Target, an acyl-CoA thioester hydrolase from Saliniramus: MNMFGMDDWQALIADERVLVTRDILRYNDMDDNGHLNNSVFTVLCESGRVDYFRKRVTPHLPGNTFFVIARIAIDFKAEAFYPGEALTATWLEHLGRSSLRVRQKIMSADKLVAEAEGVCVVMDQTTRKPFPIPDATRAALEPLLREG

Starting minibinder, 73 residues: GRILIPVEQYLNAMFREGYENKEEFLEAKEEIKADYLEFIEEELEMGYMNEEEAQQMLDAFEAYVEEKLAKFN

The two are predicted to dock like this:
Amino acid sequence: MNMFGMDDWQALIADERVLVTRDILRYNDMDDNGHLNNSVFTVLCESGRVDYFRKRVTPHLPGNTFFVIARIAIDFKAEAFYPGEALTATWLEHLGRSSLRVRQKIMSADKLVAEAEGVCVVMDQTTRKPFPIPDATRAALEPLLREG
Amino acid sequence: GRILIPVEQYLNAMFREGYENKEEFLEAKEEIKADYLEFIEEELEMGYMNEEEAQQMLDAFEAYVEEKLAKFN
């Protein structure tokens, strides 16, 4: 049962803490059944995360760091189809010691087609170990945190 | 339906290329596993991951290591 509608979407994207990324769906994104291939949702989630981090997170981190996705869980809600577009809303839910928990909702043709929970880890480029989020970075990111 | 997709990017970032021998790789693997388990423990503690998902991540780690070990034969 999907209780998320267009009013919920409009309220979500009106929140300044939420970034929306637009992607055009391609013919090659379809599976043999004419539905969006499930692997494409991973690509759409990545597109939204990269867009979000570039705009909202990376400017606050030292240059000797980088991000990796350590975990992503995807709930498939409805089918999506070519032709069309996907709108991916992305926001931060939680900051761990070296990690950022990211939430995403993907809309296509005015329907919620997927939800995702991702955890990215900040890595030290030299040591290849998790890099603790500096206090200044944490302070800059905390206003962006959103539950749900 | 919900699925967990363990992403190899984390493991690829933690492991490097070009270990000289199997023993060097296995020593590095133990240190990396400790960090990986700490991550899983944090996720479990916060309620962001359940035990089934944690096991899937552990299985993914072991599969990754097994694949890398095959390169020394």

The site centred on an exposed target strand running from V68 to F76. The binder's first strand paired with it, while the binder's helices covered a hydrophobic patch around target A70, V119, V121 and M123. Target R71, R101, R128 and K129 added positive charge nearby.

All structures and binding effects here came from computation, not experiment. Each mutant was compared with the baseline, meaning the best design up to that point.

## Mutant 1: Y10->F

With Y10->F, the complex was predicted to form about as readily as before, so the baseline stayed. In the binder's first helix, Y10 lay against target V68, A70, V121 and M123. Phenylalanine kept those contacts and also reached P130, suggesting that the hydroxyl was dispensable.

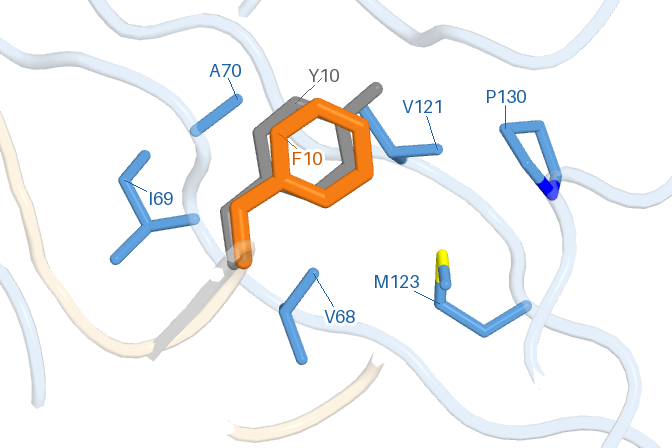
Y10->F beside target V68, A70, V121, M123 and P130, with the old side chain gray, the new one orange and target residues blue. Dashes in these pictures mark polar contacts in a single prediction; only those that persist from model to model count as bonds in the text.

## Mutant 2: Y10->L and F15->I

Y10->L with F15->I gave weaker computed binding and was dropped. Leucine touched the same target residues as tyrosine, and loop position 15 only grazed target R128 either way. Leucine may have filled the patch less fully than a ring, but the two mutations were not separated.

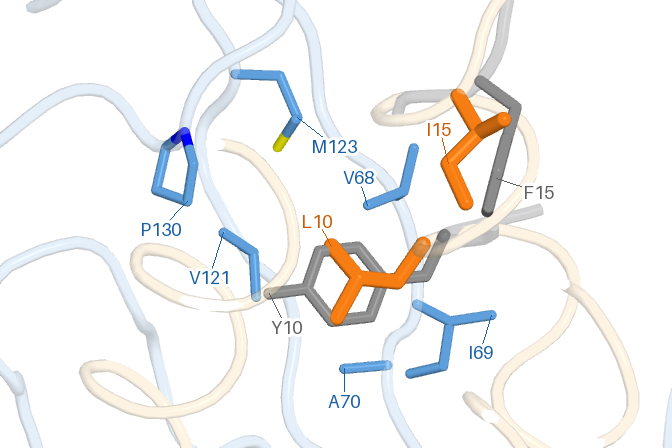
The Y10->L and F15->I mutant, with target V68, A70, V121 and M123.

## Mutant 3: Y10->D

Y10->D appeared to compromise predicted binding severely and was discarded. The mutant could not be placed reliably on the target. Burying a carboxylate on the greasy surface that tyrosine had covered would probably cost hydration with little in return.

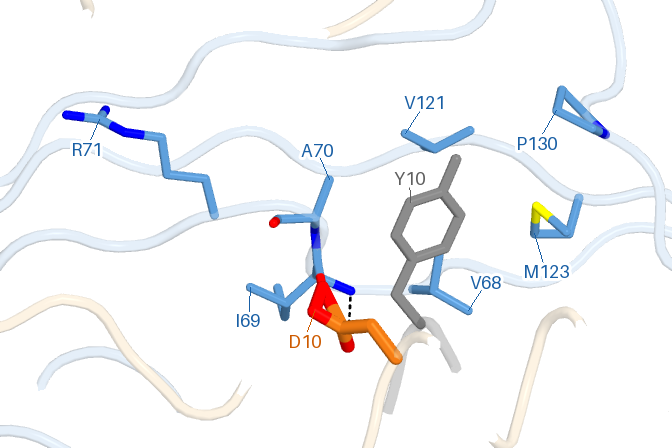
Y10->D near target V68, A70, V121 and M123.

## Mutant 4: V7->S

After V7->S, the complex was expected to form far more readily, and this became the baseline. V7, in the loop after the binder's first strand, had simply rested against target I69. Serine kept that contact, hydrogen-bonded to the I69 backbone, and made a backbone-to-backbone hydrogen bond with A70. A small polar residue seemed to extend the pairing along the target strand, outweighing salt bridges lost elsewhere.

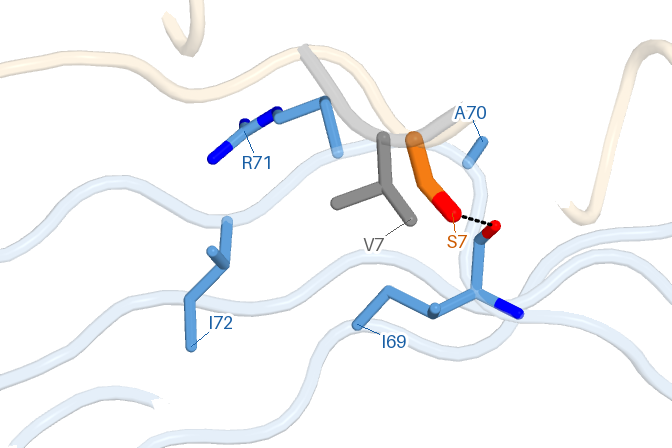
V7->S alongside target I69, A70, R71 and I72.

## Mutant 5: Y10->M and R16->S

Computed binding weakened for Y10->M with R16->S, so neither was kept. Methionine retained target V68, A70 and V121 but lost M123. In the loop after the first helix, serine gave up the arginine's contact with target R128. Either loss could have mattered.

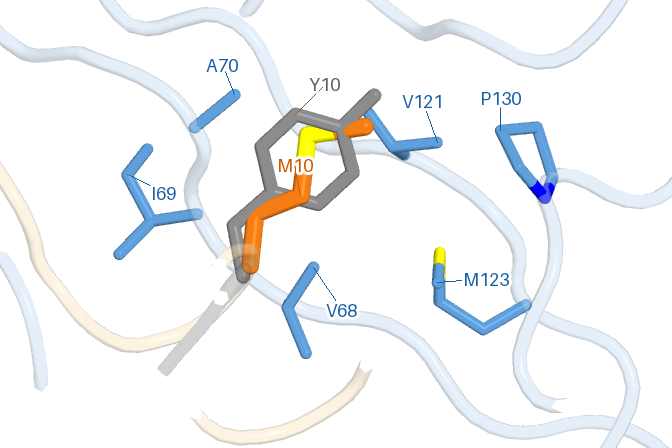
Y10->M among target V68, A70, V121 and M123.

## Mutant 6: I3->R and R16->M

I3->R with R16->M looked neutral in the prediction and was not adopted. Like isoleucine, R3 paired its backbone with target I74 and leaned on F76, presumably using its long aliphatic stem. M16 only brushed target R128. Unless the effects cancelled, both positions had some latitude.

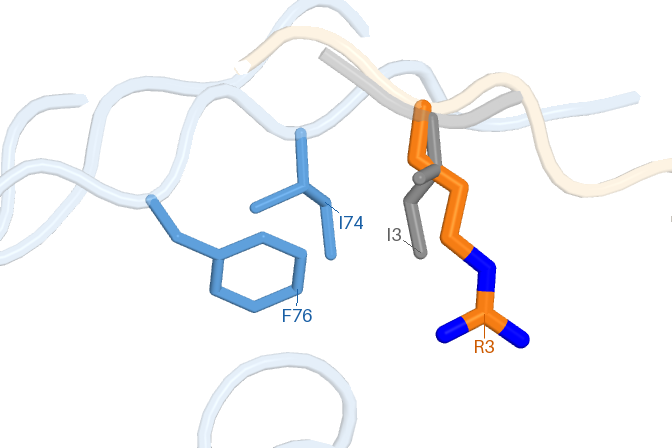
I3->R next to target I74 and F76.

## Mutant 7: S7->F

With S7->F, the complex was predicted to form far less readily, and serine stayed. Phenylalanine kept the backbone bond to target A70 and spread onto R71 and I72, but lost serine's hydrogen bond to the I69 backbone. Since valine also lacked that bond, a well-placed hydroxyl seemed worth more here than hydrophobic bulk.

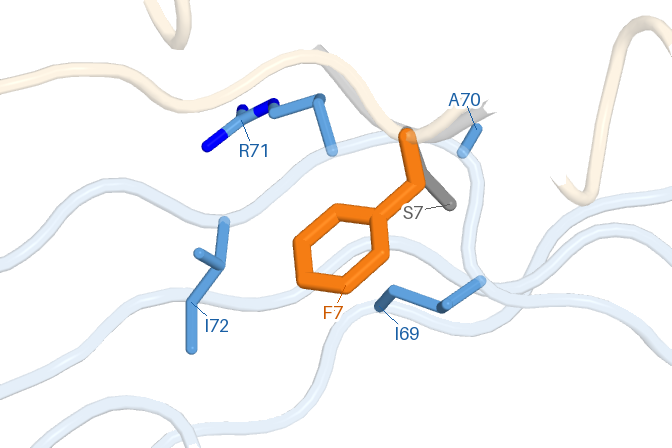
S7->F with target I69, A70, R71 and I72.

## Mutant 8: Q56->M

Q56->M gave tighter computed binding and joined the baseline. Neither residue at this position in the third helix made lasting contact with the target. Elsewhere, binder Q9 shifted from target V68 to I69, and Y10 lost V68. These contacts did not explain the gain.

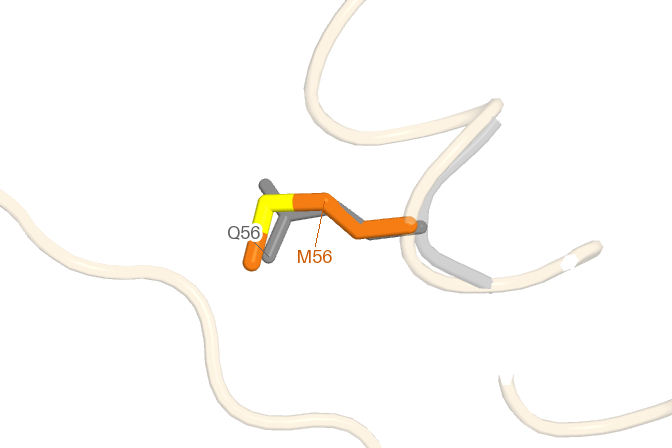
Q56->M, with no target residue near enough to draw.

## Mutant 9: P6->A

P6->A appeared to cut predicted binding sharply and was rejected. At the end of the binder's first strand, proline only skimmed target A70 and R71, and alanine skimmed only A70. However, binder L4 and F39 both lost target R71, and binder A13 lost V68. Proline's rigid backbone may have held the neighbouring segments in position.

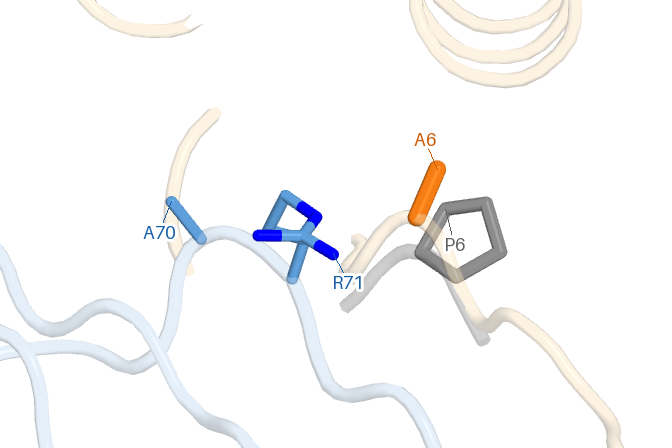
P6->A near target A70 and R71.

## Mutant 10: M49->Q

With M49->Q, the complex was expected to form less readily, so methionine stayed. Both residues, in the loop between the second and third helices, made only marginal contact with target R71. The interface offered no clear explanation.

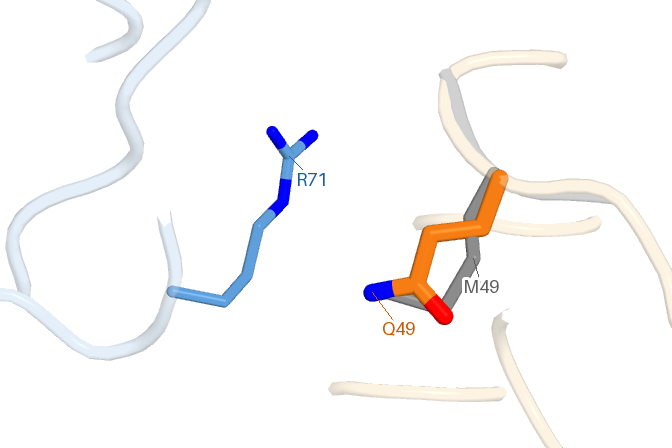
M49->Q beside target R71.

## Mutant 11: R2->N

Computed binding was much weaker for R2->N, which was dropped. On the first strand, R2 had formed a salt bridge with target E117, despite lying near the positive R71. Asparagine merely touched target D75. Losing the charge and reach needed for E117 probably cost more than relieving the repulsion gained.

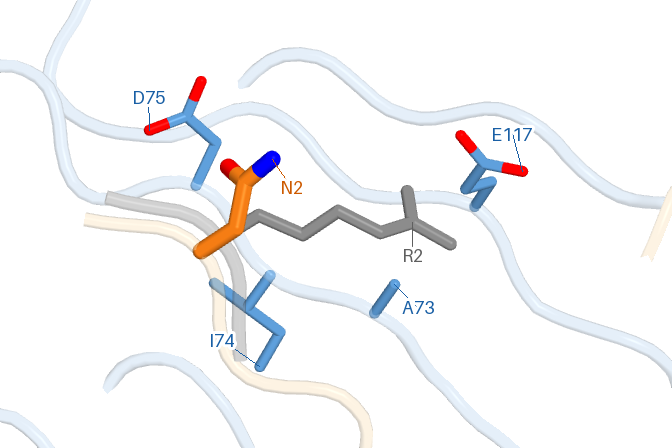
R2->N near target D75 and E117.

## Mutant 12: L4->F and D35->L

L4->F with D35->L appeared to boost predicted binding, and both entered the baseline. F4 lay against target R71, as leucine had. In the second helix, L35 traded aspartate's salt bridge with target K129 for nonpolar contact with it, while keeping P130. Binder R2 also regained a salt bridge to target D75 and no longer sat close to R71. The gain could not be assigned to either mutation alone.

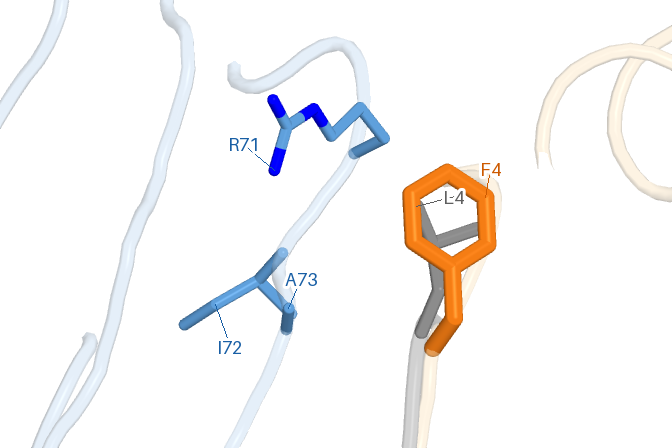
L4->F beside target R71, I72 and A73.

## Mutant 13: I5->Y and Y48->E

With I5->Y and Y48->E, the complex was predicted to form less readily, and the baseline held. Y5 kept the strand pairing with target I72 and added contacts with T42 and I74. In the loop after the second helix, E48 gained a salt bridge to target R101 but lost tyrosine's contact with H94. Binder R2 also lost its bridge to target D75. The new contacts apparently did not compensate, though either mutation could have been responsible.

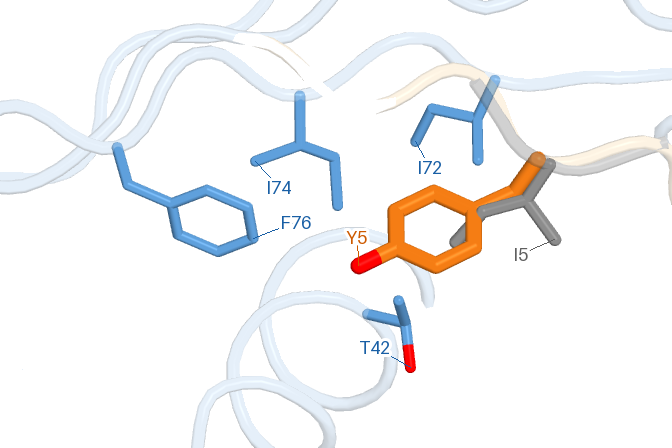
I5->Y with target T42, I72, I74 and F76.

## Mutant 14: F39->D

F39->D gave weaker computed binding and was set aside. From the second helix, F39 had covered target A70, R71, V119 and V121. Aspartate made only a salt bridge with R71, which was probably a poor exchange for covering the hydrophobic patch.

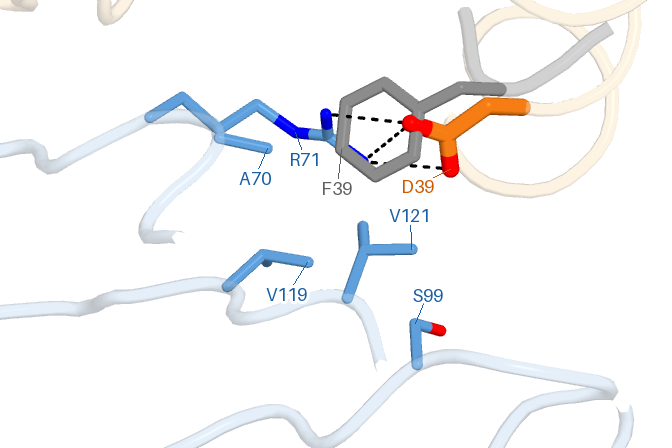
F39->D near target A70, R71, V119 and V121.

## Mutant 15: E43->K

E43->K appeared to damage predicted binding heavily and was not kept. One helical turn beyond F39, E43 had formed a salt bridge with target R71 and touched V119. Lysine held no stable contact, and F39 lost R71 too. Repulsion from target R71 and R101 was the likely cause.

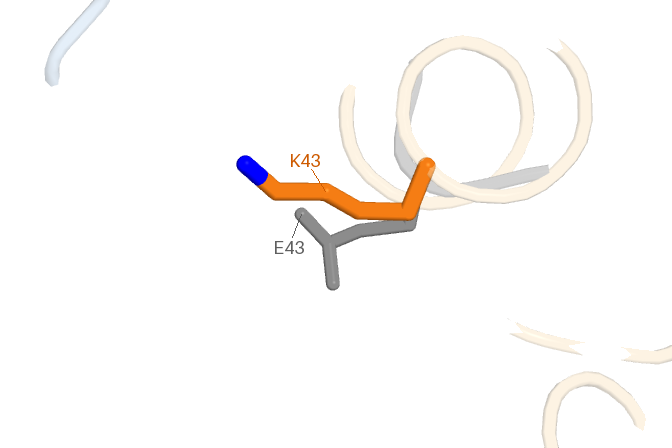
E43->K, with the old binder laid onto the new pose and no target residue near enough to draw.

## Mutant 16: F4->I and A13->S

With F4->I and A13->S, the complex was expected to form far less readily, so both were discarded. I4 still met target R71, but binder R2 again sat near R71 and lost its bridge to target D75. In the first helix, S13 kept target F66 and the backbone hydrogen bond to R128, but lost alanine's contacts with V68 and M123. A hydroxyl may have suited that nonpolar spot poorly, although neither mutation was tested alone.

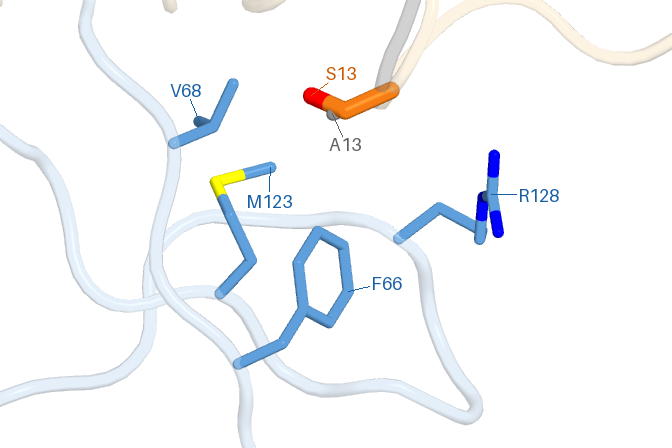
A13->S among target F66, V68, M123 and R128.

## What the target wants

The best design was mutant 12, carrying L4->F, V7->S, D35->L and Q56->M. It had a confidently modelled interface and far better predicted binding than the start.

Final sequence: GRIFIPSEQYLNAMFREGYENKEEFLEAKEEIKALYLEFIEEELEMGYMNEEEAQMMLDAFEAYVEEKLAKFN

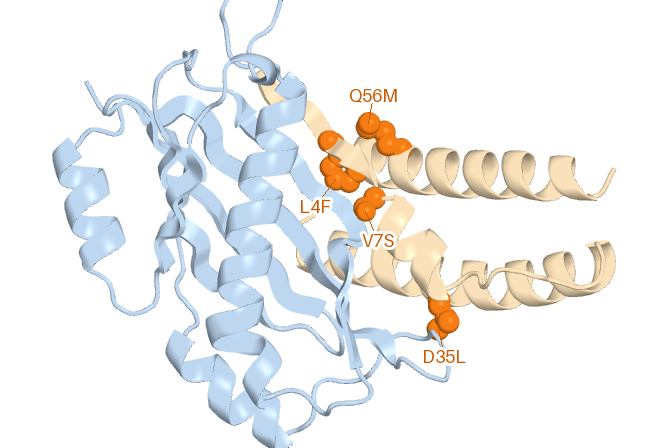
The final complex, with the target pale blue, the binder pale orange and the side chains changed from the start as orange spheres.

The predictions favored a binder strand paired through G1, I3 and I5 with target F76, I74 and I72, followed by rigid P6 and a small hydrogen-bonding S7. Over the hydrophobic patch, they favored aromatic rings at binder positions 10 and 39, with A13 alongside. Charge worked best as binder R2 facing target D75 and E117, and binder E43 facing target R71. F4 and L35 were supported only as a pair, while M49 and M56 were preferred for unclear reasons.

The changes to avoid were aspartate at 10 or 39, lysine at 43, hydrophobic side chains at 7, and removal of R2 or P6. An extra contact or salt bridge did not improve predicted binding by itself when it came at the cost of a well-matched interaction.